# Designing a minibinder against a YCII-related protein

The target is a YCII-related domain-containing protein from Sphingobacteriales bacterium UPWRP_1.

Target sequence: MLTTNPKINFTHEGTAMAVTPDYINAQIAKMKTYTLLLLKSGPNRGNYTNDELNNLQAGHLKHIFEMKLSGKLSIVGPLLSNGNLRGIGIFNASEEEVTQLMAEDPSVKAGLLTVETHPWLGLPGDALPE

Its site combines a helical face, including L53, Q57 and H60, with strands and loops bearing R45, P78, L80 and R86. The binder has 69 residues and meets this site through its first two helices and the following loop.

Starting binder: MTPYERVKEILEVIREIQREGDPSLAEDLAEVYRPILFFLEFGEDEDNPPVERAYRRLMRIVARARRAQ

In silico complex, binder last:
């Protein structure tokens, strides 16, 4: 049986919606390969003055939003937890293209952040809810 | 309390402000967010000054909003 719990419903704004095997199959059939970017702490984090860090942050943010406006980058943001992983991004681009795009990020050039990519299956049109 | 826990408290207050939907606060909120983004991506140590700056800016916004009510 593709579903074993017919009573599981998810309500969104008062509308109930049943998750059937046909619904699941239709969603899976739409999946597309994207690239997951992992931004991690880099080796040069102690090498800069505060003014230099502020300039690097400004350039980093500009690069991020340029990639969003071009349509290459969709979902992006930093983690709120302590650790080596600092942020993620979801790209409609190959791993090779993402690596090349991120090589132009001032924070990556400066060694404040490093880049790791993974191929990632996602549903086209997914967005963060309001 | 860690800086990450302080950031989460700050973001909770921001969510309450954003729920009111006042577009005149957009620049004020950006000035709170910028040091938080700096800390989350570039910060190394506890007691990070950018988080403290964000907190102080946020408290001025809250105080101003309370006087307007």
């Amino acid at each position: 049986m593709l579903t074993t719990n017919p009573k599981i419903n998810f309500t969104h704004e008062g509308t109930a919606m049943a998750v059937t095997p046909d619904y699941i199959n239709a969603q899976i059939a739409k999946m597309k390969t994207y690239t997951l970017l992992l931004l991690k702490s880099g080796p040069n984090r102690g090498n800069y003055t505060n003014d230099e860090l502020n300039n690097l942050q400004a350039g980093h943010l500009k690069h991020i939003f340029e990639m969003k406006l071009s349509g290459k980058l969709s979902i992006v943001g930093p983690l709120l937890s302590n650790g080596n992983l600092r942020g993620i991004g979801i790209f409609n681009a190959s791993e090779e293209e993402v690596t090349q795009l991120m090589a132009e990020d001032p924070s990556v050039k400066a060694g404040l952040l490093t880049v790791e990519t993974h191929p990632w299956l996602g549903l086209p049109g997914d967005a963060l809810p309001e | 309390m860690t800086p990450y826990e302080r950031v989460k408290e700050i973001l909770e207050v921001i969510r309450e402000i954003q729920r009111e939907g006042d577009p005149s606060l957009a620049e004020d909120l950006a000035e709170v967010y910028r040091p938080i983004l700096f800390f989350l991506e570039f910060g190394e140590d506890e007691d990070n000054p950018p988080v403290e700056r964000a907190y102080r800016r946020l408290m001025r916004i809250v105080a101003r909003a309370r006087r307007a009510q």

All structures and outcomes here are computed rather than measured, so real binding may differ. Each step mutates the reference, meaning the best binder so far.

## The two contacting helices

**Problem 1.** The binder changes K to R at position 8, R to F at 34, E to W at 41 and D to N at 47. K8 grazes target L80, R34 makes a backbone hydrogen bond with Q57, E41 hydrogen-bonds to H60 and R45, and D47 has no steady contact. What follows?

Solution. Predicted binding is stronger, and this becomes the reference. W41 lies against target L39, H60, I64, G77, P78, R86 and G87, while F34 covers Q57, A58 and L61. R8 hydrogen-bonds to the L80 backbone, and N47 brushes N50. Burying nonpolar surface probably helps, though no mutation is isolated.

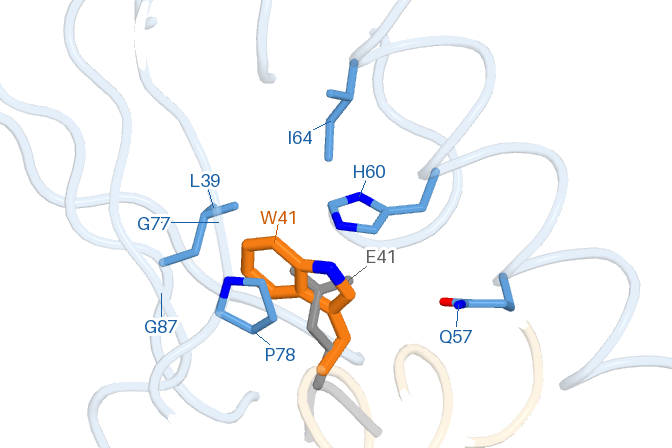
E to W at position 41 near target H60, I64 and P78, with the old side chain gray, the new orange and target residues blue. The close-ups each come from a single predicted structure, whose polar contacts are dashed; the text follows the consensus of the predictions, so the two can differ.

Problem 2. Binder F38 rests on target L53 and Q57, W41 fills the pocket by H60, N48 grazes N50, and E52 makes no steady contact. What comes of F to G at position 38, W to Y at 41, N to D at 48 and E to Q at 52?

Solution. The variant ranks about level, so the reference stays. Y41 keeps target L39, H60 and P78, while G38 only skims Q57. Tyrosine seems a workable substitute and the ring at 38 dispensable, although opposing effects could cancel.

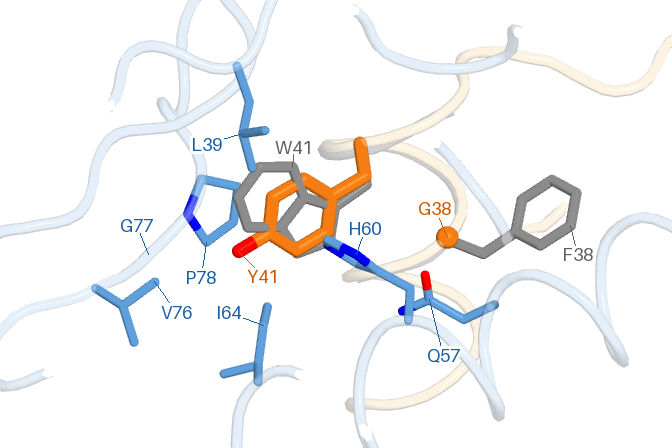
W to Y at position 41 and F to G at 38, with target L39, Q57, H60 and P78.

Problem 3. Binder L11, in helix 1, leans on target L80. How does L to K at position 11 fare?

Solution. It scores below the reference. K11 hardly reaches L80, and binder R8 loses its hydrogen bond there. A charged side chain is probably a poor partner for this leucine.

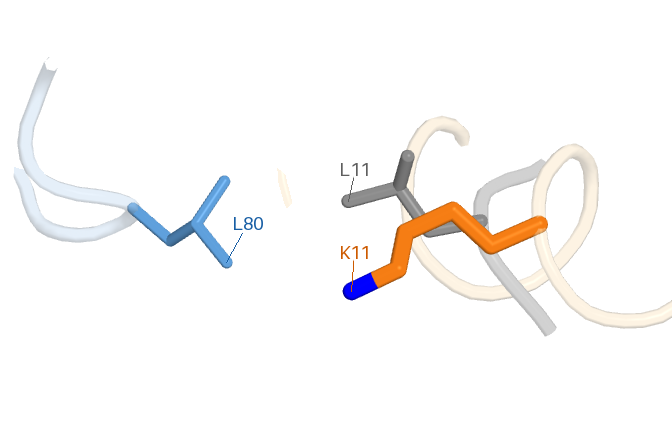
L to K at position 11, beside target L80.

## Helix 2 and its neighbours

Problem 4. Binder R8 bonds to the target's L80 backbone, L40 sits on P78 and L80, and E44 has a backbone hydrogen bond with R45. What happens with R to V at position 8, L to W at 40 and E to Y at 44?

Solution. The design ranks far lower, with no reliable placement on the target. Crowding at 40 is plausible, but this step cannot separate the mutations.

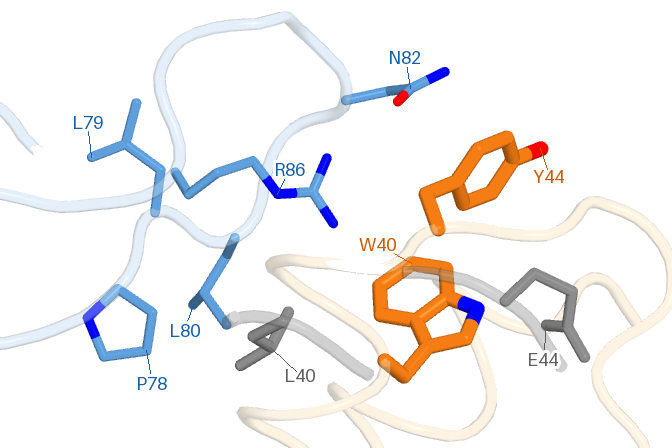
L to W at position 40 and E to Y at 44, laid onto the reference pose near target P78, L80 and R86.

Problem 5. Take Y to H at position 4, F to W at 34, W to R at 41 and E to Q at 44. Binder Y4 lies along target L80, S81 and N82, F34 covers L61, W41 occupies the pocket, and E44 bonds to R45. How does the variant compare?

Solution. Predicted binding is much weaker. R41 hydrogen-bonds to target H60 but leaves the rest of the pocket, H4 retains only N82, and Q44 scarcely meets R45. W34 keeps its predecessor's contacts. Lost nonpolar packing at 41 is a likely contributor.

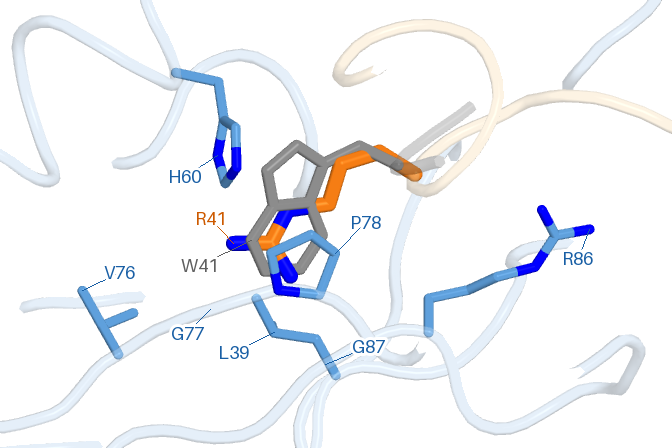
W to R at position 41, with target L39, H60, P78 and R86.

Problem 6. Binder F42 nestles among target L56, Q57, S107, L112 and L113. F39 has a backbone bond with R86, R8 bonds to L80, and F34 covers L61. What about R to H at position 8, F to L at 34, F to Y at 39 and F to I at 42?

Solution. This scores far below the reference, and its pose is uncertain. Removing two interface rings may be costly, but the cause is unresolved.

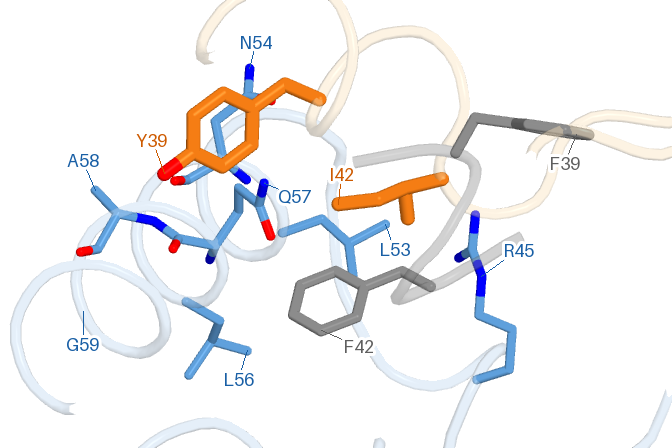
F to I at position 42 and F to Y at 39, laid onto the reference pose near target R45, L56 and Q57.

Problem 7. Binder L40 contacts target P78 and L80, with a backbone hydrogen bond to R86. What does L to W at position 40 do alone?

Solution. It ranks far lower, and no dependable complex emerges. This mutation could therefore account for step 4 by itself. Tryptophan is probably too bulky for the space leucine occupies.

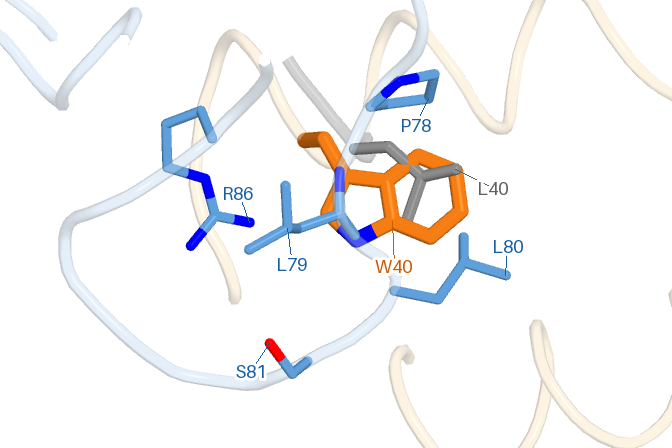
L to W at position 40, with target P78, L80 and R86.

Problem 8. The mutations are Y to V at position 4, L to E at 11, F to Q at 38 and F to A at 42. Binder Y4 and L11 touch target L80, F38 touches L53, and F42 reaches L112 and L113. What is expected?

Solution. Predicted binding is far weaker, without a trustworthy pose. Stripping nonpolar contacts from several patches at once is the likely reason.

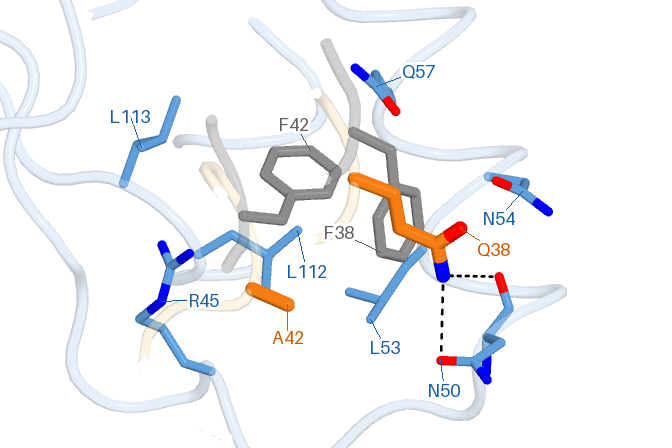
F to A at position 42 and F to Q at 38, near target L53, Q57, L112 and L113.

Problem 9. Binder W41 spans the pocket from target H60 to P78 and G87. How does W to H at position 41 rank?

Solution. Far lower. H41 touches target H60 and hydrogen-bonds to Q57, but abandons the remaining pocket, and binder F39 and L40 lose their backbone bonds with R86. Together with the tyrosine and arginine variants, this suggests a need for a large, mostly nonpolar ring.

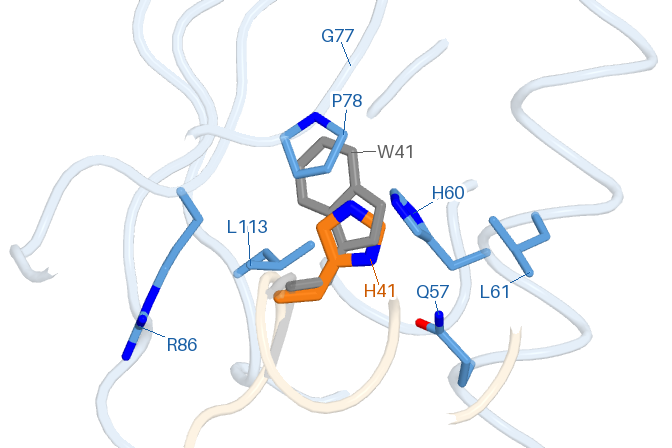
W to H at position 41, with target Q57, H60, P78 and R86.

Problem 10. Binder L11 meets target L80, L37 bridges L61 and P78, and N48 grazes N50. What results from L to A at position 11, L to Q at 37 and N to D at 48?

Solution. The variant scores well below the reference, a large drop. A11 hardly touches target L80, Q37 keeps only P78, and D48 has no steady partner. Since step 2 tolerates D48, the lost leucines are the likelier causes.

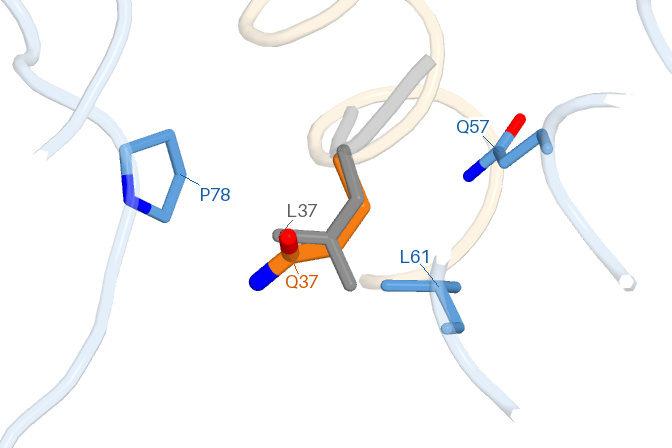
L to Q at position 37, with target Q57, L61 and P78.

Problem 11. Consider L to F at position 37, L to M at 40 and D to E at 45. Both binder leucines lie on target P78, and D45 brushes N50. How does this fare?

Solution. It ranks far lower and cannot be placed with confidence. Both replacements for leucine are nonpolar, so shape may matter around P78, though neither is tested alone.

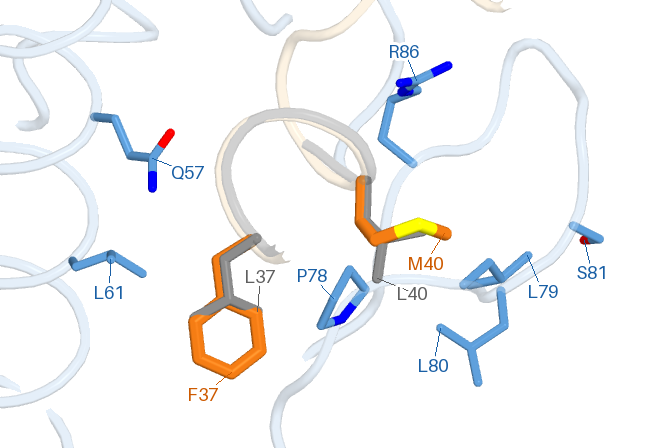
L to M at position 40 and L to F at 37, near target L61, P78 and L80.

## The loop after helix 2 and its surroundings

Problem 12. Binder E12 has no steady contact, F38 rests on target L53 and Q57, and D45 brushes N50. What follows from E to A at position 12, F to G at 38 and D to W at 45?

Solution. The design ranks higher and becomes the reference. W45 now covers target L53, G38 only skims Q57, and A12 stays uninvolved. Binder F42 also gains H60. The tryptophan may take over surface that F38 vacates, but the credit belongs to the combination.

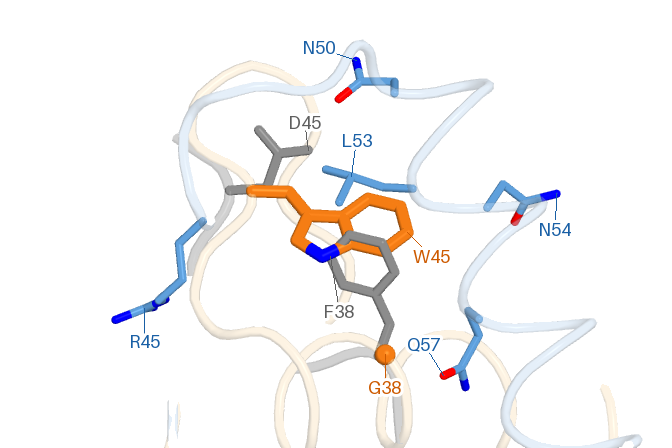
D to W at position 45 and F to G at 38, with target N50, L53 and Q57.

Problem 13. Binder P49, at the start of helix 3, has no steady target contact. What does P to A at position 49 do?

Solution. Predicted binding is stronger, and the mutation is carried forward. A49 only grazes target N50, while binder E46 gains a backbone hydrogen bond with N50 and N48 loses its packing there. Removing proline's constraint may let the loop settle differently.

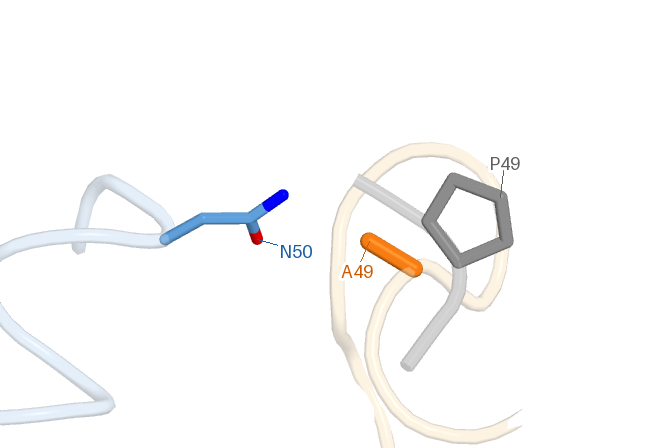
P to A at position 49, near target N50.

Problem 14. Binder V7 grazes target L80, A49 grazes N50, F42 sits among L56, H60 and L112, and E44 contacts R45 and G46. What about V to L at position 7, F to H at 42, E to Q at 44 and A to P at 49?

Solution. This scores below the reference. H42 hydrogen-bonds to target S107 but loses L56 and R45, Q44 shifts to N50 and L53, L7 has no steady contact, and P49 still grazes N50. Restored proline and a more polar ring may both contribute.

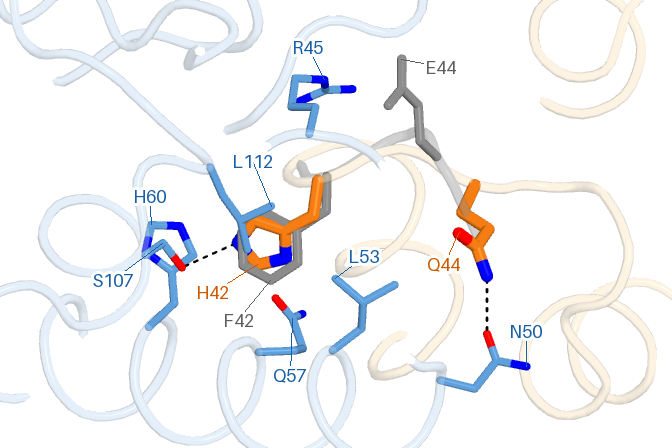
F to H at position 42 and E to Q at 44, with target R45, N50, S107 and L112.

Problem 15. The binder changes Y to L at position 4, L to M at 37, E to F at 44 and W to F at 45. Y4 hydrogen-bonds to target N82 and R86, L37 bridges L61 and P78, E44 meets R45, and W45 covers N50, L53 and N54. Where does it rank?

Solution. It ranks lower. L4 cannot make tyrosine's hydrogen bonds, and M37 loses target P78. F45 moves to N82 and R86, while F44 takes up L53 and L112. The new packing apparently fails to repay the losses.

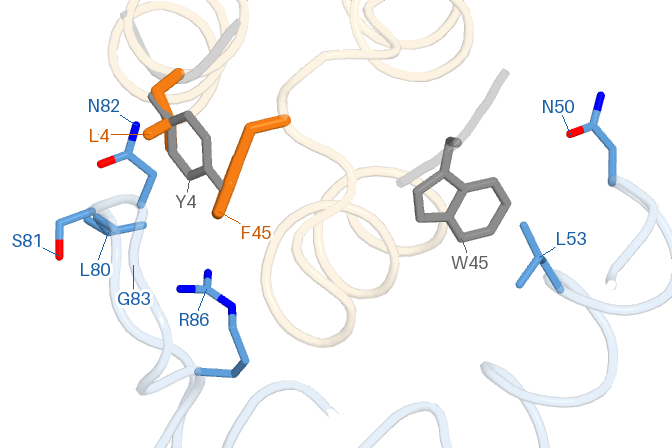
Y to L at position 4 and W to F at 45, with target L53, L80, N82 and R86.

Problem 16. Binder F34 covers target L61, L40 sits on P78 and L80, G43 lightly touches R45 and R86, and E44 contacts R45 and G46. What comes of F to L at position 34, L to Y at 40, G to R at 43 and E to D at 44?

Solution. Predicted binding is far weaker, with no reliable pose. Tyrosine may crowd position 40, as tryptophan seems to, and R43 could be repelled by the target's arginines.

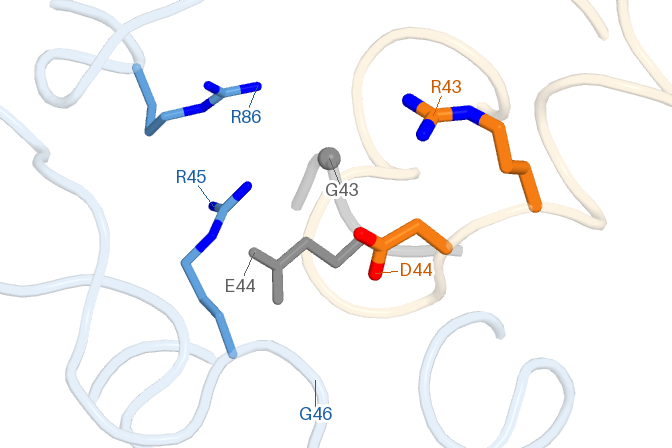
G to R at position 43 and E to D at 44, laid onto the reference pose near target R45, G46 and R86.

## The whole interface

The best design comes from step 13 and carries the mutations of steps 1, 12 and 13. It ranks far higher than the start, with a confidently predicted interface.

Final binder: MTPYERVREILAVIREIQREGDPSLAEDLAEVYFPILGFLWFGEWENNAPVERAYRRLMRIVARARRAQ

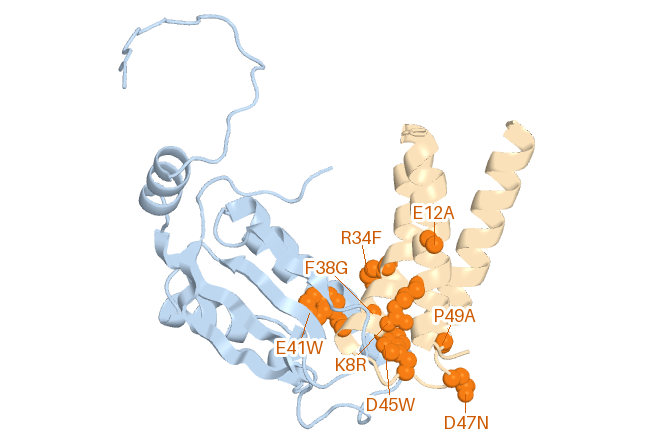
The final complex, with the target pale blue, the binder pale orange and side chains that differ from the start as orange spheres.

The predictions favor a large aromatic at binder position 41, tryptophan or possibly tyrosine, in the pocket by target H60 and P78. They favor leucine at 40 against P78 and L80, leucine at 11 against L80, and alanine over proline at 49.

Combined mutations give less certain support for the binder's other contacts: F34 and L37 at target L61, F42 at L112 and L113, W45 at L53 alongside G38, and hydrogen bonds from Y4 and R8 around L80 and N82.

The predictions argue against bulky rings at binder position 40, small polar rings or charges at 41, and lysine at 11. In general, they favor keeping well-fitted nonpolar packing over trading it for a hydrogen bond.